The surface we are looking at belongs to a DUF192 domain-containing protein. It is built mostly from loops, which offer the binder an exposed tryptophan, an isoleucine and a pair of methionines, with arginines off to one side.

Here is the target: MKNLNKKAREVCLTTPHGTDFRVKLAGTALRRLRGLFFSDAPALMIVPCSSVHSIGFNRPLEVAYIDKDGQVLTVKDLKPWNMHMPVRNAHAVLEANPGLLGQWGIDQGARIILAEET

And here is our starting minibinder, 67 residues long: SEDLDFLIERAAEVLAELVAQGATEEWKDKVFKIFLPWAETEEDREELLAFMEREYDKLKKKKEAQQ

Co-folded model of the target and the binder:
């Protein structure tokens, strides 16, 4: 995660199984706010971030907390109108519609890396 | 505590967004119910509640003065 372009609107990540996926990125303060209020996207990466909330949302989410090296520290459910306390050592968050993190093989102990741009 | 400092900072951000969006008293009450249980002690909860009420009133008055 250390070479992430925080101004980009999307980021390409590699799953633990070697498959790339693209996800919207909230890497600036304005995009972090707008992403929460305007997104019908199935997933969002937020950086920097160590906690999330679902205030104003009416759907559940799954949230992967990721350290600076791309390791998934934990995956937590986030019910509507709720919040999480900060996760120690988390530097980024991947929140997604239920089931999607599982499809990507993202669970505790998984490693997510930036896909190379060539 | 560090937890209380986090709760205060996050609550200020959320309340500012609620007021900017024109949220109702119903939304305010839901937000208060989300934050208050995370305060570990009664003293921290009372401090958090007092902050959130002051901050919400301050933000509402500021927005009304701009209209």
């Amino acid at each position: 995660m250390k070479n992430l372009n925080k101004k980009a609107r999307e980021v390409c990540l590699t799953t633990p199984h070697g498959t790339d996926f693209r996800v919207k990125l909230a890497g600036t303060a304005l995009r972090r706010l707008r992403g929460l209020f305007f997104s019908d996207a199935p997933a969002l990466m937020i950086v920097p971030c160590s906690s999330v909330h679902s205030i104003g949302f009416n759907r559940p989410l799954e949230v992967a907390y990721i350290d600076k090296d791309g390791q998934v520290l934990t995956v937590k459910d986030l019910k509507p109108w709720n919040m999480h306390m900060p996760v120690r050592n988390a530097h980024a968050v991947l929140e997604a519609n239920p089931g999607l993190l599982g499809q990507w093989g993202i669970d505790q102990g998984a490693r997510i890396i930036l896909a190379e741009e060539t | 505590s560090e937890d209380l400092d986090f709760l205060i900072e996050r609550a200020a951000e959320v309340l500012a967004e609620l007021v900017a969006q024109g949220a109702t008293e119903e939304w305010k009450d839901k937000v208060f119910k989300i934050f208050l249980p995370w305060a570990e002690t009664e003293e921290d909860r009372e401090e958090l509640l007092a902050f959130m009420e002051r901050e919400y009133d301050k933000l509402k008055k500021k927005k009304e003065a701009q209209q």

The binder's first helix lays F6 against the target's S51, M83, M85 and P86, hydrogen bonds to S51 through R10, and rests V14 on H53 and I55. Its second helix covers the target's I55, W81, N82, M83 and M85. Every structure and every effect I describe comes from a prediction model, and none is measured.

## Variant 1: L7R

If you make L7R in this binder, predicted binding to the target goes down. L7, on the first helix, lies against the target's M83 and M85, and with arginine there the binder can no longer be placed reliably. A charged group is probably a poor partner for those greasy side chains. We keep leucine.

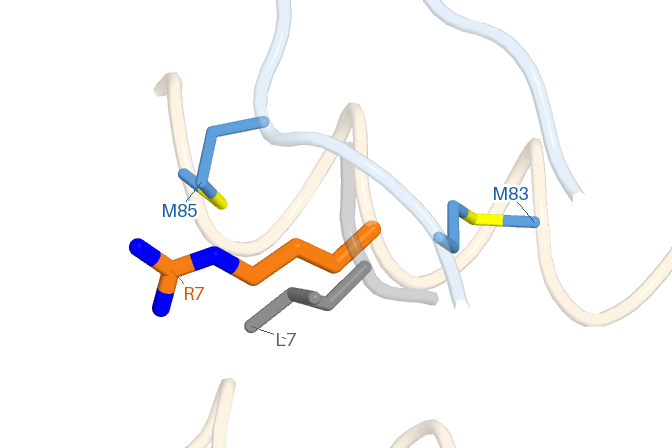
L7R beside the target's M83 and M85, with the old side chain gray, the new one orange and target residues blue. Only one of the repeated predictions is pictured each time, with dashes for its possible hydrogen bonds; only those that persist from model to model count as bonds in the text.

## Variant 2: E17P+V31E

Once E17P+V31E is introduced, the design becomes a weaker binder in the prediction. Beforehand, E17 on the first helix grazes the target's L33 and F37, and V31 on the second sits against I55. Afterwards, the binding position is uncertain. Proline may disturb the helix, and glutamate may suit I55 poorly, but we cannot separate the two. Neither is kept.

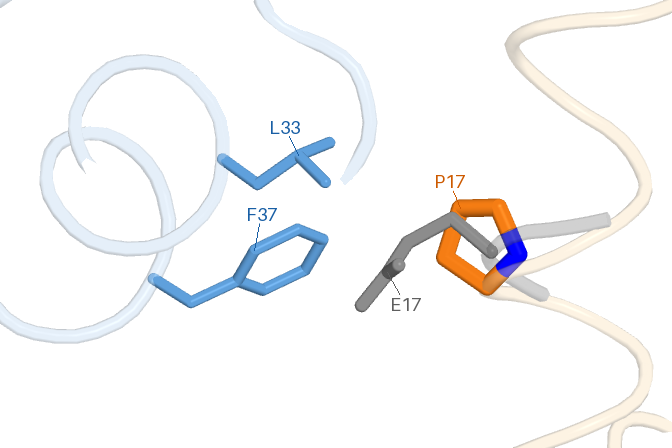
E17P near the target's L33 and F37, with the variant laid onto the parent's pose.

## Variant 3: D3R

If we introduce D3R, what we expect to see is tighter binding. Near the start of the first helix, aspartate and arginine both lean on the target's M85, so the contacts do not explain the gain. D3R joins the parent sequence, the best design so far, on which each new variant is built.

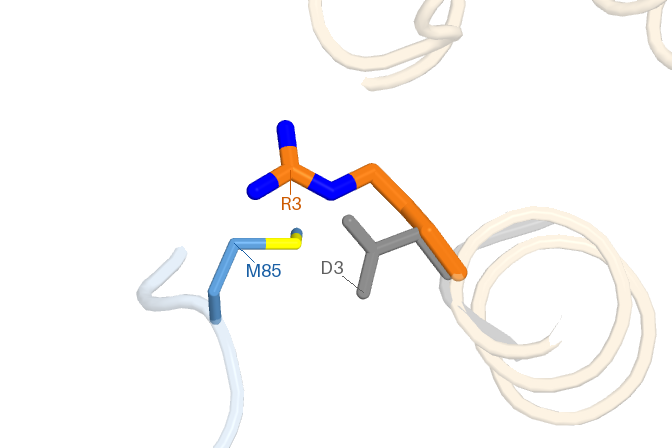
D3R next to the target's M85.

## Variant 4: K30W

Make K30W, and computed binding drops sharply. K30, on the second helix, lies along the target's W81, whereas the variant finds no convincing fit. Perhaps a flexible chain can settle beside that ring where a second rigid ring cannot. Lysine stays.

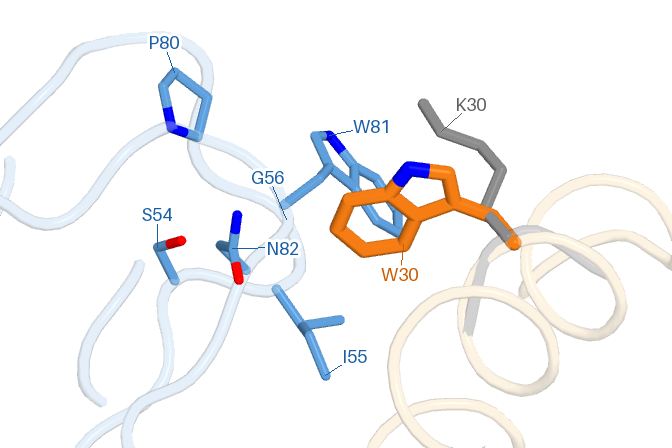
K30W superimposed on the parent's pose, with target residues including I55, G56, P80 and W81.

## Variant 5: F35Y

With F35Y in place, we have a weaker predicted binder. This second-helix ring still meets the target's M83, but the first helix loses contacts: F6 and R10 let go of the target's S51, and V14 leaves H53. Accommodating the added hydroxyl may shift the whole binder. We keep phenylalanine.

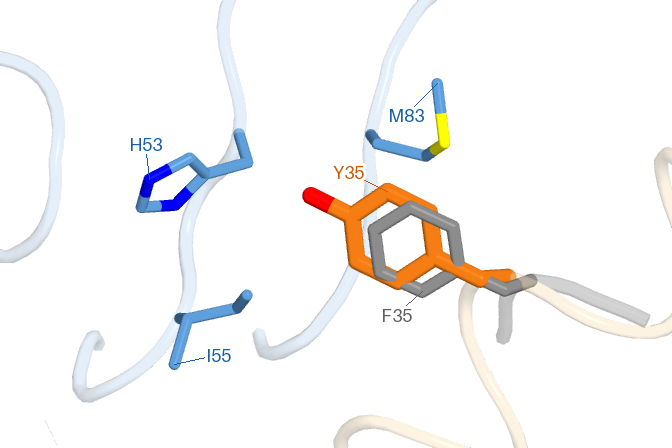
F35Y among the target's H53, I55 and M83.

## Variant 6: I34V

If we introduce I34V, the model shows us tighter binding. Isoleucine, on the second helix, touches the target's I55, W81, N82 and M83. Valine, one carbon smaller, gives up I55, while the binder's L7 picks up contact with M83. The smaller side chain plausibly lets the helices seat more comfortably. I34V enters the parent sequence.

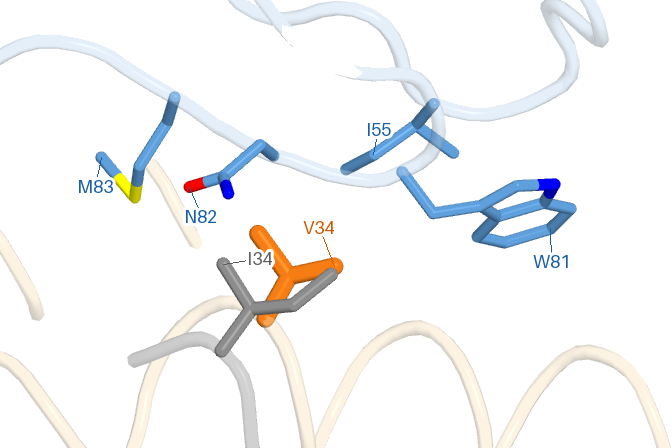
I34V facing the target's I55, W81, N82 and M83.

## Variant 7: E13W

If you make E13W, predicted binding goes down. Neither residue at this first-helix position holds a lasting contact with the target. Nearby, the binder's E17 trades the target's R32 for F37, and the binder's R10 moves away from the like charge of the target's R31. These shifts do not clearly explain the loss. Glutamate stays.

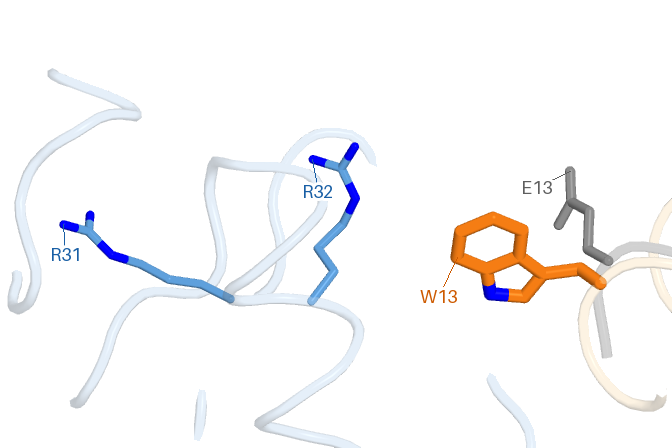
E13W with the target's R31 and R32.

## Variant 8: V34Y

Once V34Y is introduced, the design is predicted to be a far weaker binder. Valine nestles against the target's W81, N82 and M83, while tyrosine leaves us without a trustworthy arrangement of the complex. The likely reason is that the ring is too large for this spot, so we keep valine.

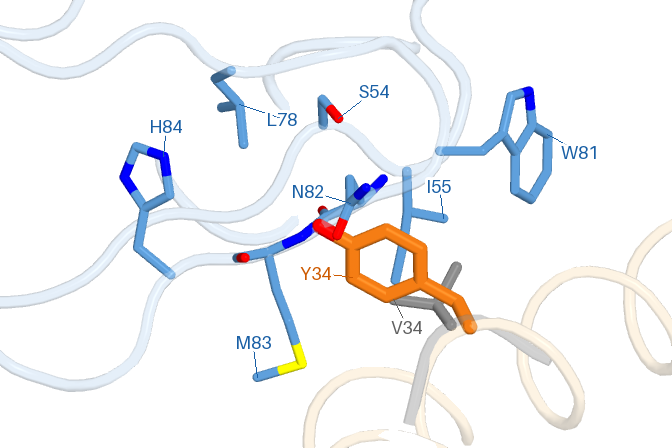
V34Y overlaid on the parent's pose, amid target residues including I55, L78, W81, N82 and M83.

## Variant 9: K30R+V31T

Introduce K30R+V31T, and what we see is tighter modelled binding. Arginine lies on the target's W81 as lysine did, while threonine only brushes I55 and W81, where valine rested against I55. Arginine's flat, charged tip can stack on an aromatic ring, and threonine is a more polar residue of valine's shape, but either mutation could be responsible. Both join the parent sequence.

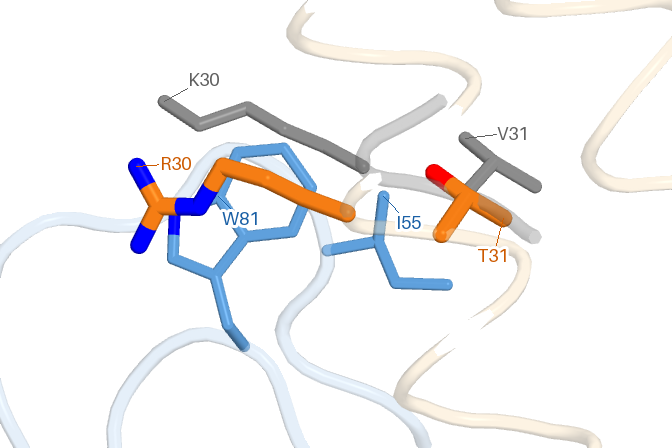
K30R+V31T beside the target's I55 and W81.

## Variant 10: E17Y

If you make E17Y, predicted binding stays about where it is. Glutamate only skims the target's R32, whereas tyrosine settles against R32 and L33. Added contact at this edge apparently brings no net benefit, and the parent sequence is unchanged.

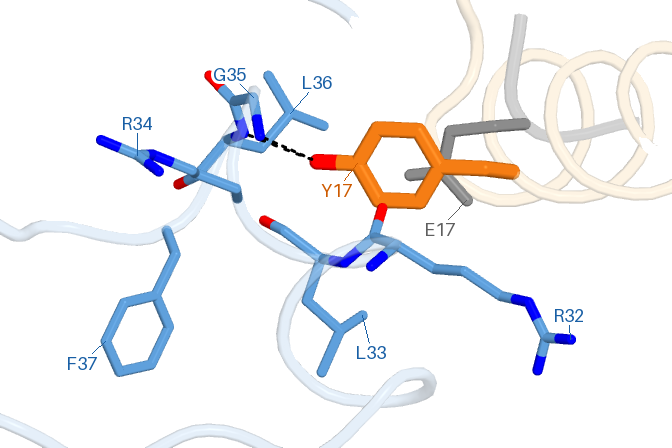
E17Y along the target's stretch from R32 to F37.

## Variant 11: R30F+W38L

Once R30F+W38L is introduced, we have a much weaker binder by computation. Phenylalanine still meets the target's W81. Further along the second helix, W38 spans the target's M83 and M85, but leucine reaches only M83, and the binder's V34 loses M83 as well. Thinner coverage of the methionines may be the cause, though the ring at position 30 could also contribute. We keep neither.

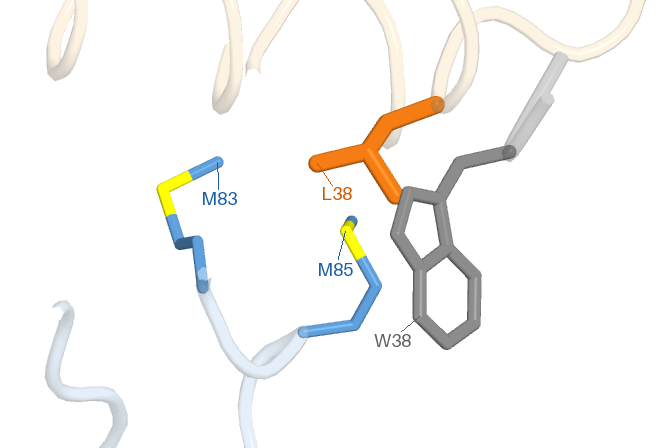
W38L with the target's M83 and M85.

## Variant 12: W27A+R30K

If we introduce W27A+R30K, we can expect roughly steady binding. W27, on the second helix, covers the target's G56 and W81, while alanine hardly reaches W81. Lysine keeps arginine's contact with that ring, and the binder's E13 gains a salt bridge to the target's R31. Either the large side chain matters little or the changes offset one another. The parent sequence stands.

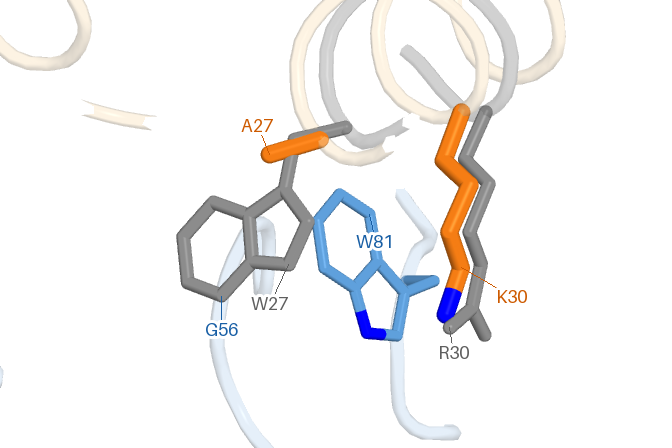
W27A+R30K near the target's G56 and W81.

## Variant 13: W38F

Make W38F, and computed binding essentially stays put. Phenylalanine reaches both of the target's methionines, M83 and M85, as tryptophan does and leucine did not. That suggests a smaller aromatic ring is enough here. We continue with tryptophan.

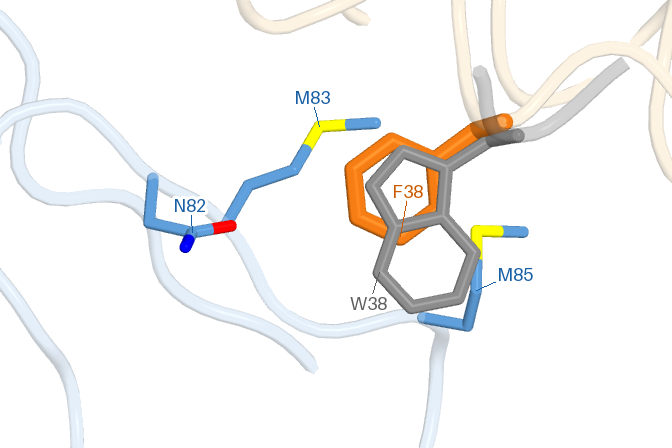
W38F beside the target's N82, M83 and M85.

## Variant 14: V34T

With V34T introduced, the binder is predicted to be neither clearly tighter nor weaker. In the current parent sequence valine touches the target's I55, W81, N82 and M83. Threonine keeps all of these and adds a hydrogen bond to the backbone of W81, which may just repay the cost of taking its hydroxyl out of water. Valine stays.

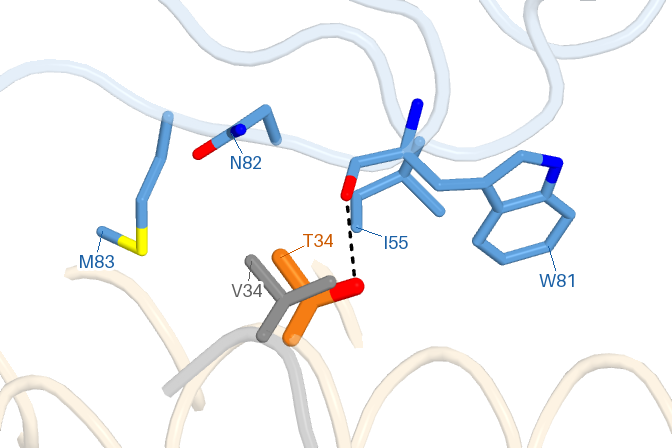
V34T among the target's I55, W81, N82 and M83.

## Variant 15: W27Y

If we introduce W27Y, the prediction is much the same binding. Tyrosine covers the target's G56 and W81 as tryptophan does, and the salt bridge from the binder's E13 to the target's R31 appears again. Position 27 seems tolerant, and we leave it as it is.

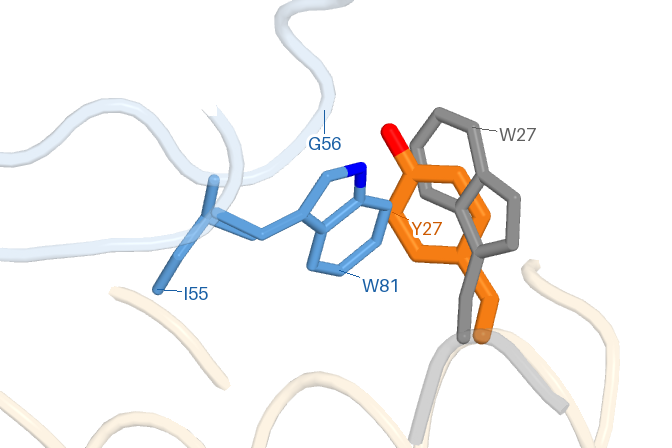
W27Y with the target's I55, G56 and W81.

## Variant 16: R30E

If you make R30E, modelled binding hardly moves. Glutamate lies on the target's W81 just as arginine does, despite the reversed charge. So the flexible chain probably matters more than any attraction between a positive charge and the ring. We retain arginine.

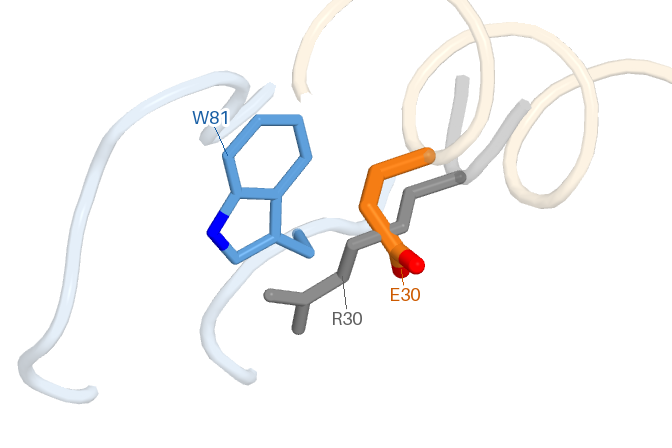
R30E against the target's W81.

## What this target wants

The best design of the series carries D3R+K30R+V31T+I34V. It is predicted to bind far better than the start, and its interface is modelled with confidence.

Here is its sequence: SERLDFLIERAAEVLAELVAQGATEEWKDRTFKVFLPWAETEEDREELLAFMEREYDKLKKKKEAQQ

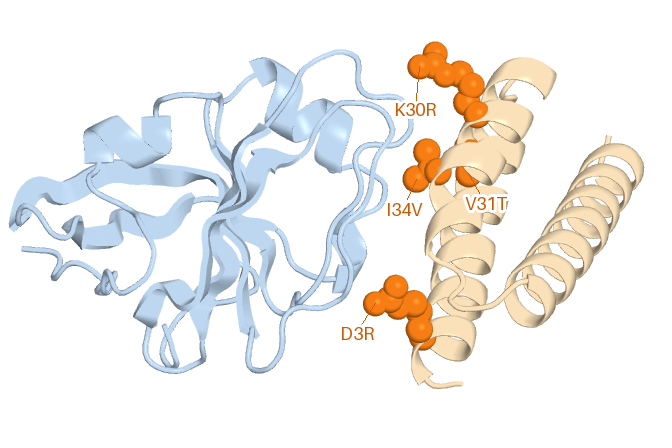
The whole final complex, with the target pale blue, the binder pale orange and side chains that differ from the start as orange spheres.

The predictions favor a binder that covers the target's M83 and M85 with nonpolar side chains: F6, F35 and an aromatic ring at 38, either tryptophan or phenylalanine. At binder position 34, facing the target's I55 and W81 to M83, they favor something small and branched, with valine ahead of isoleucine and threonine about level with valine.

Beside the target's W81, they favor a flexible side chain of either charge at position 30, here accompanied by T31, and leave considerable freedom at 27. On the first helix, arginine is preferred to aspartate at 3. R10 and V14 hold the target's S51, H53 and I55, although they, like F6, are never varied.

What the predictions disfavor most is bulk in the middle of the second helix, as tryptophan at 30 or tyrosine at 34, along with the pair R30F+W38L. They also count against arginine at 7, tryptophan at 13, tyrosine at 35 and the pair E17P+V31E.